# A nanobody against a DUF4375 protein

The starting design was a nanobody set against a largely helical surface of a DUF4375 domain-containing protein from a Paenibacillus species.

Target: MELTLNKRKHLLLDYINMNLPSEARAIFEQHVQNDQAAIQVYWQWKGLTLEAYMLMINGIHPVSDAGYSLGKRWDSFVRYATKEKQEMREAYRISYEEKEHWPEEDRFLTEYCEHFIEEAHRHFLESEAEGA

Starting nanobody: DVQLVESGGGLVQPGGSLRLSCAASGDYYDLIYSGWYRQAPGKQRELVATIDNDGNTNYADSVKGRFTISRDNAKNTVYLQMNSLRPEDTAVYYCNAILRKLPGFFRLYWGQGTLVTVSS

Every structure and binding outcome here came from computer prediction, not experiment. Residues are numbered sequentially, without an antibody scheme.

The nanobody's CDR3 loop supplied most of the interface, reaching from target Trp74, Arg89 and Tyr96 to the helix bearing Glu118, Arg122 and Ala129. CDR1, CDR2 and the framework also touched that helix.

## Gly104Leu

The first candidate, Gly104Leu in CDR3, was a better predicted binder. Glycine had offered only backbone hydrogen bonds to target Trp74 and Glu118. Leucine kept both and rested against those residues, plus Glu114 and Ile117, probably filling unused space. It was carried forward.

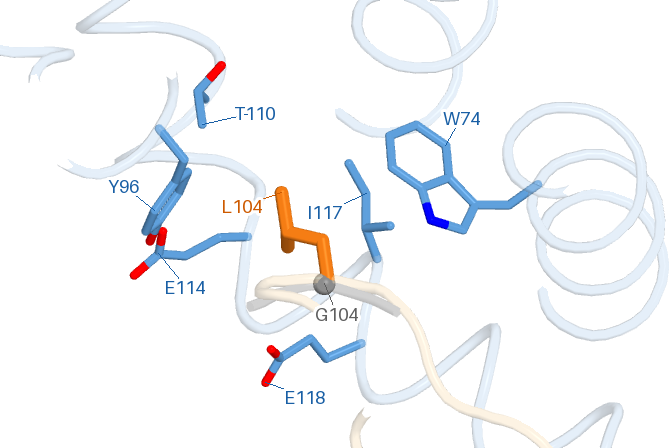
Gly104Leu near target Trp74, Glu114, Ile117 and Glu118, with the old residue gray, the new orange and the target blue. Throughout, dashed lines are the polar contacts of just the one model drawn; the text goes by what most predictions agree on, which may be fewer bonds.

## Leu31Ile and Phe106Leu

Pairing Leu31Ile in CDR1 with Phe106Leu in CDR3 was expected to help. Position 31 made no lasting target contact either way. Leu106 touched target Glu118, His121, Arg122 and Leu125, as phenylalanine had, but lost a backbone hydrogen bond to His121. These contacts left the gain unexplained. Both substitutions were kept.

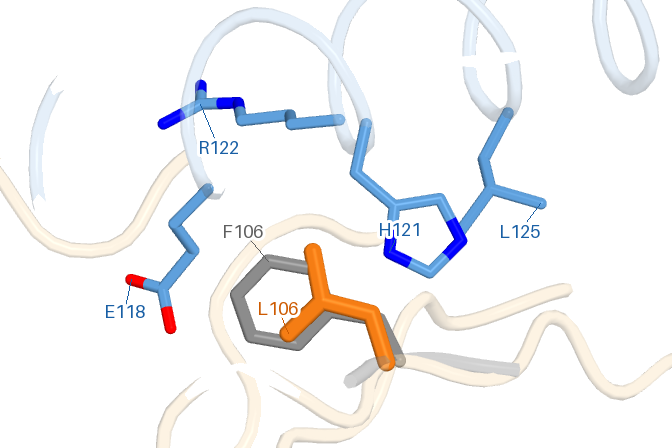
Phe106Leu beside target Glu118, His121, Arg122 and Leu125.

## Asn53Asp and Asn56Ser

In CDR2, Asn53Asp with Asn56Ser left predicted binding about level with the best design so far. Asp53 turned a glancing contact with target Arg122 into a salt bridge, while position 56 stayed uninvolved. Binder Asp52 now lay near target Glu126, so repulsion may have offset the attraction. Neither substitution was retained.

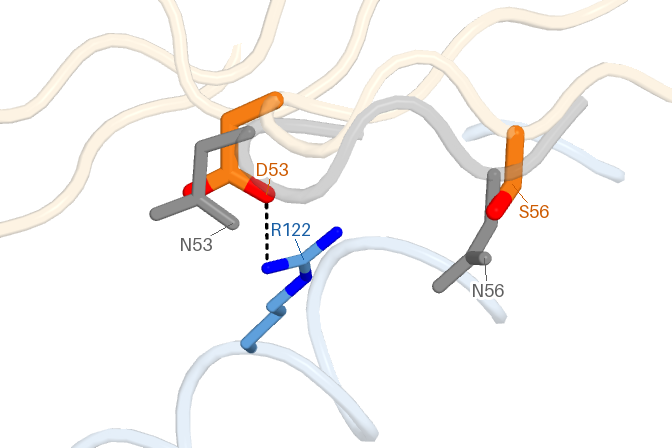
Asn53Asp and Asn56Ser with target Arg122.

## Asp52Tyr and Leu108Arg

The candidate combining Asp52Tyr in CDR2 and Leu108Arg in CDR3 was predicted to bind far more weakly. Tyr52 traded the salt bridge with target Arg122 for a hydrogen bond to Glu126. Arg108 still touched target Ala129 and reached Glu128 and the Leu125 backbone, but brought charge to a nonpolar contact. Either change could have been responsible, and both were dropped.

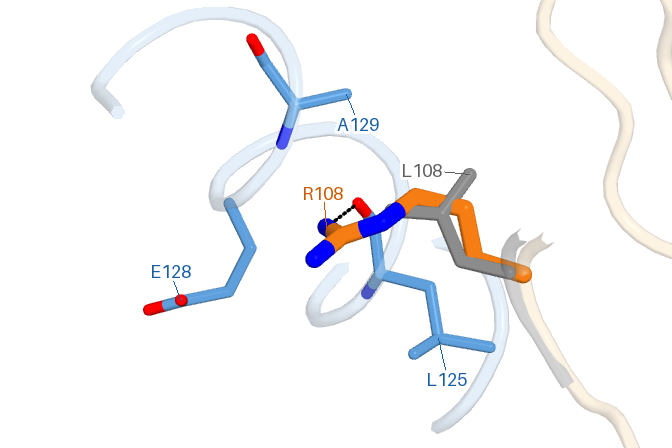
Leu108Arg near target Leu125, Glu128 and Ala129.

## Leu104Asn

Leu104Asn made little difference in silico. Asparagine preserved the packing against target Trp74 and Glu114, lost Ile117, and added hydrogen bonds to Glu118 and the Glu114 backbone. Apparently a polar side chain of similar size could serve here too. Leucine stayed.

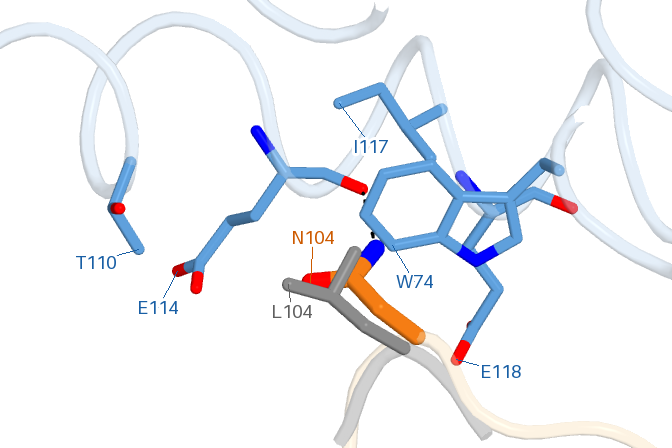
Leu104Asn among target Trp74, Glu114, Ile117 and Glu118.

## Asn96Arg and Ile98Val

Together, Asn96Arg and Ile98Val in CDR3 gave a much poorer predicted binder. Arg96 leaned on target Ala129, which asparagine had only grazed, but the shorter Val98 surrendered most of isoleucine's contact with target Leu125 and Glu126. The binder's Asp52 salt bridge and Tyr33 hydrogen bond also disappeared, suggesting a wider disturbance along the helix. The pair was discarded.

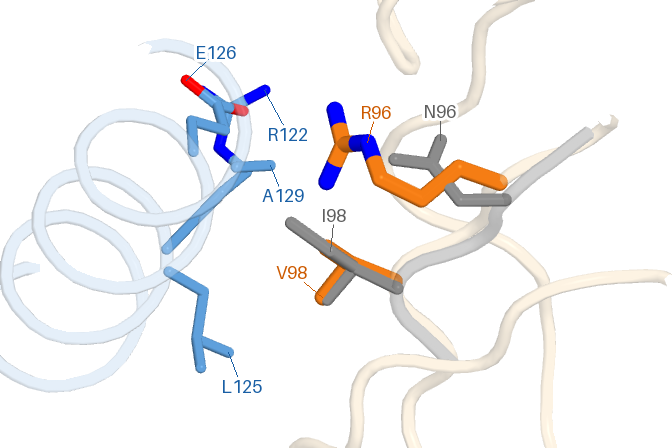
Asn96Arg and Ile98Val with target Arg122, Leu125, Glu126 and Ala129.

## Pro103Arg and Leu104Lys

Pro103Arg with Leu104Lys badly underperformed the best design so far in silico. Proline had rested on target Tyr96, and leucine on Trp74, Glu114 and Ile117. Two long, charged side chains may have disrupted this part of CDR3, but the candidate could not be placed reliably, so its contacts remained unknown. It was set aside.

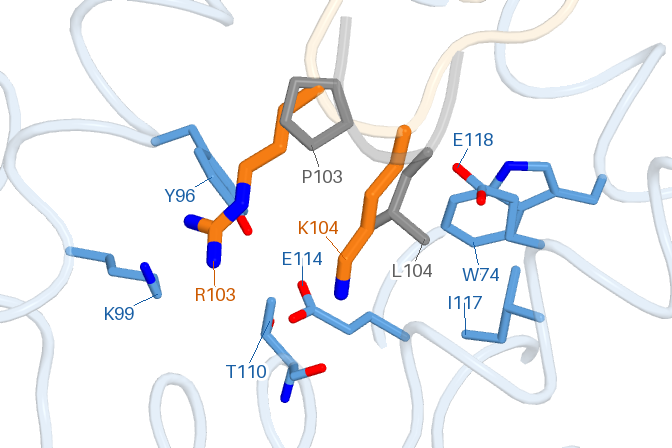
Pro103Arg and Leu104Lys, laid onto the earlier design's pose, near target Trp74, Tyr96, Glu114 and Ile117.

## Leu102Gln

With Leu102Gln in CDR3, the nanobody was predicted to bind about as well as before. Glutamine lay against target Arg89 and Arg93, like leucine, and added a hydrogen bond to the Arg89 backbone. That bond perhaps only repaid the cost of taking an amide out of water. The candidate was not adopted.

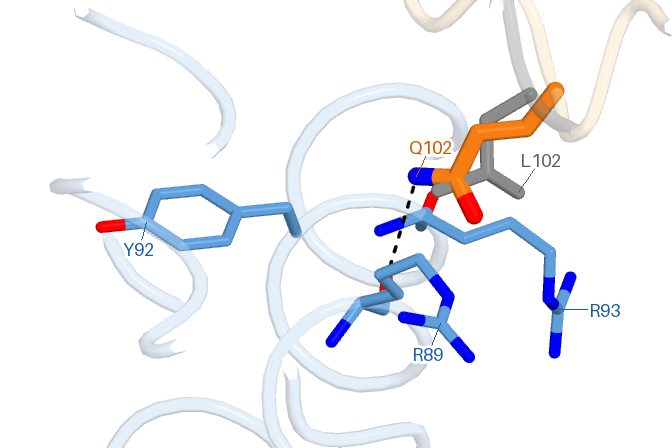
Leu102Gln beside target Arg89, Tyr92 and Arg93.

## Leu108Thr

Leu108Thr was expected to hurt considerably. Leucine had sat against target Ala129, whereas the shorter, more polar threonine merely brushed Leu125. This substitution came alone, so it showed that position 108 mattered, probably through nonpolar bulk. The earlier arginine candidate fitted that reading, and leucine remained.

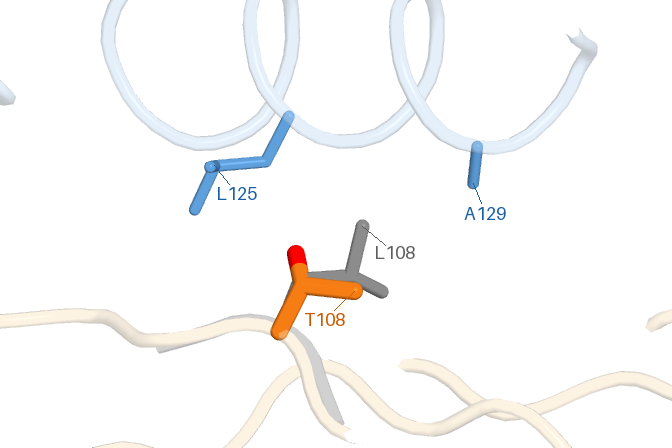
Leu108Thr with target Leu125 and Ala129.

## Asp27Ser and Phe105Tyr

Combining Asp27Ser in CDR1 with Phe105Tyr in CDR3 produced a comparable predicted binder. Serine gave up a hydrogen bond to target Gln86. Tyrosine maintained the ring's contacts with target Val78 and Thr82 and added Arg89. The effects may have been small or may have cancelled, and neither substitution was kept.

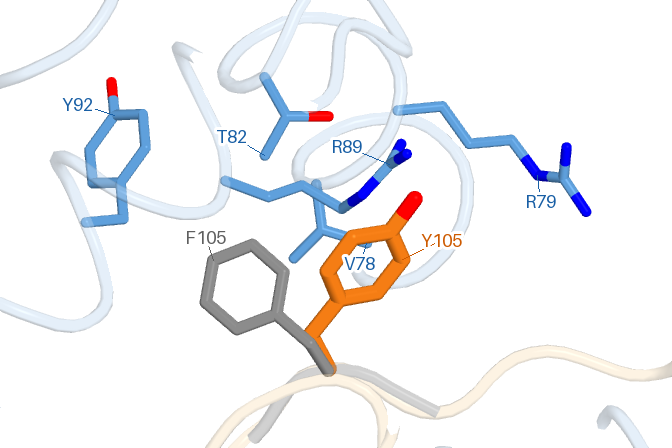
Phe105Tyr near target Val78, Thr82 and Arg89.

## Lys101Leu and Leu102Gln

The CDR3 candidate carrying Lys101Leu and Leu102Gln was predicted to bind more tightly. Lysine had held a positive charge beside target Arg89, and leucine preserved the contact without that charge. Gln102 again bonded to the Arg89 backbone. Because glutamine alone had changed little, relief of repulsion at position 101 was the likeliest explanation, though the two may have cooperated. This became the best design so far.

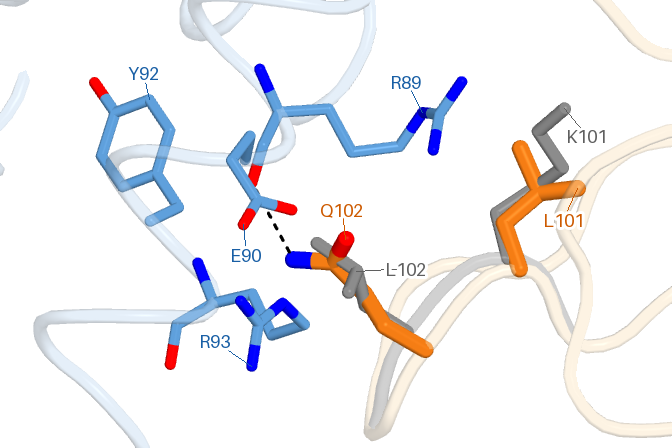
Lys101Leu and Leu102Gln beside target Arg89, Glu90, Tyr92 and Arg93.

## Phe105Leu

Phe105Leu left predicted binding essentially unchanged. Phenylalanine by now touched target Val78, Thr82, Arg89 and Tyr92. Leucine reached only Val78 and Arg89, which suggested that a smaller hydrophobic group was sufficient. Phenylalanine was retained.

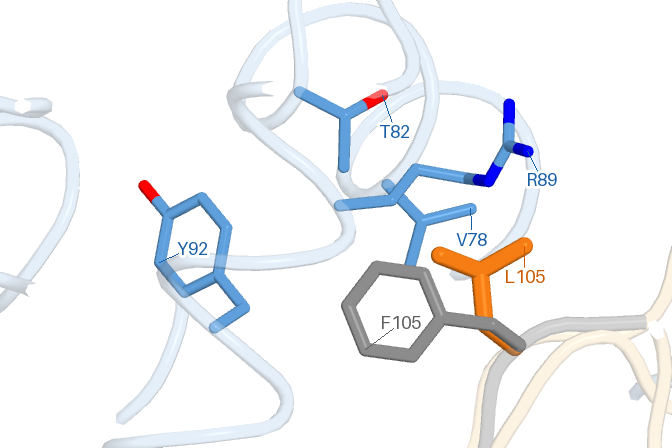
Phe105Leu among target Val78, Thr82, Arg89 and Tyr92.

## Tyr29Arg

Tyr29Arg in CDR1 was expected neither to help nor to hurt. Tyrosine had skimmed target Arg93 and Glu97, and arginine put a like charge near Arg93. At the interface's edge, water may have screened the repulsion. Tyrosine stayed.

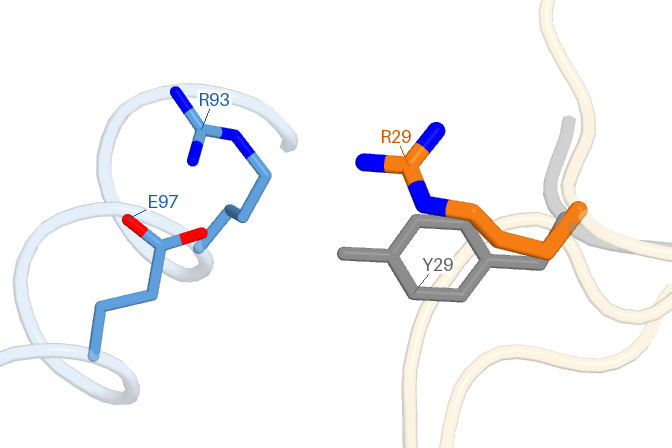
Tyr29Arg near target Arg93 and Glu97.

## Tyr33Lys and Gln102Met

Tyr33Lys in CDR1 with Gln102Met in CDR3 roughly matched the best design so far in silico. Lysine lost tyrosine's packing and hydrogen bond with target Glu130 but formed a salt bridge to Glu126. Methionine exchanged the hydrogen bond to target Arg89 for extra contact with Tyr92 and Tyr96. These trades may have balanced, and the pair was not carried forward.

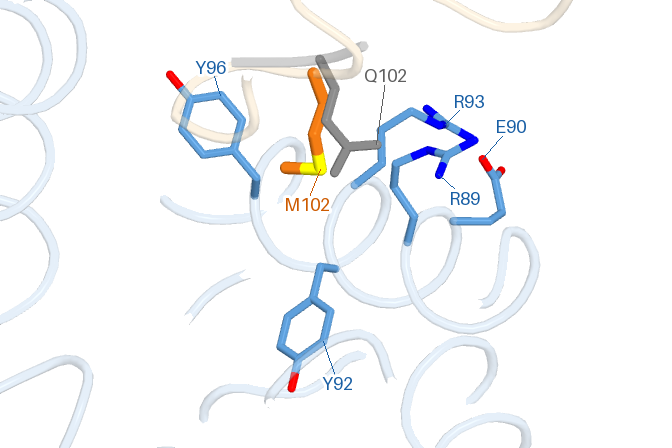
Gln102Met with target Arg89, Tyr92, Arg93 and Tyr96.

## Leu104His and Phe105Gly

With Leu104His and Phe105Gly, the nanobody was predicted to bind far worse. Histidine left leucine's site by target Trp74, Glu114 and Ile117 for Tyr96, while glycine lost all of phenylalanine's contacts. Removing neighbouring anchors together probably unsettled CDR3, although their shares could not be separated. Both substitutions were rejected.

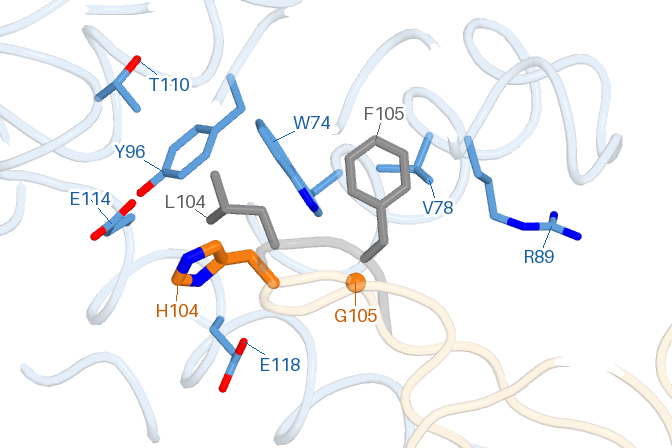
Leu104His and Phe105Gly near target Trp74, Val78, Arg89, Tyr96 and Glu114.

## The final design

The best design overall carried Leu31Ile, Lys101Leu, Leu102Gln, Gly104Leu and Phe106Leu. It was a far better predicted binder than the start, with a confidently modelled interface.

Final nanobody: DVQLVESGGGLVQPGGSLRLSCAASGDYYDIIYSGWYRQAPGKQRELVATIDNDGNTNYADSVKGRFTISRDNAKNTVYLQMNSLRPEDTAVYYCNAILRLQPLFLRLYWGQGTLVTVSS

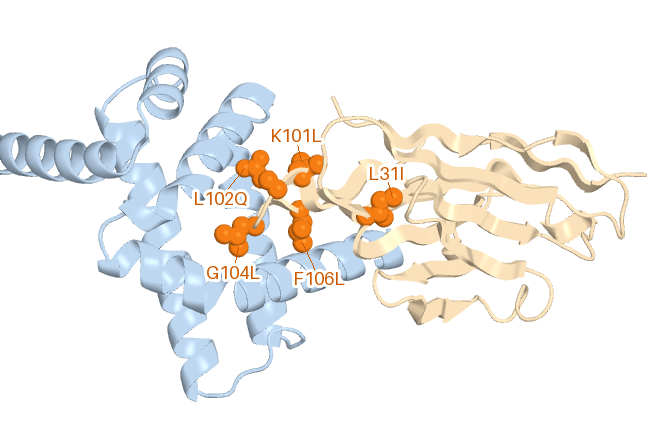
The final complex, with the target pale blue, the binder pale orange and the substituted side chains as orange spheres.

## What this target wants from a binder

The predictions favored a CDR3 that laid uncharged side chains against the target's helices. That meant a medium-sized residue at binder position 104, leucine or asparagine, beside target Trp74; leucine rather than lysine at 101, beside target Arg89; and leucine at 108, against target Ala129. Binder position 105 accepted phenylalanine, tyrosine or leucine, and 102 accepted leucine, glutamine or methionine. Leu106 was favored, but was tested only alongside Ile31.

Charge complemented this packing, with binder Asp52 paired to target Arg122 and binder Arg100 to target Glu118, although an added salt bridge or hydrogen bond did not guarantee a predicted gain.

The clearest thing to avoid was shortening binder Leu108 to a polar threonine. Paired substitutions also argued, less specifically, against disturbing the binder's Asp52 and Ile98, placing positive charges at both 103 and 104, or giving up the packing at 104 and 105 together.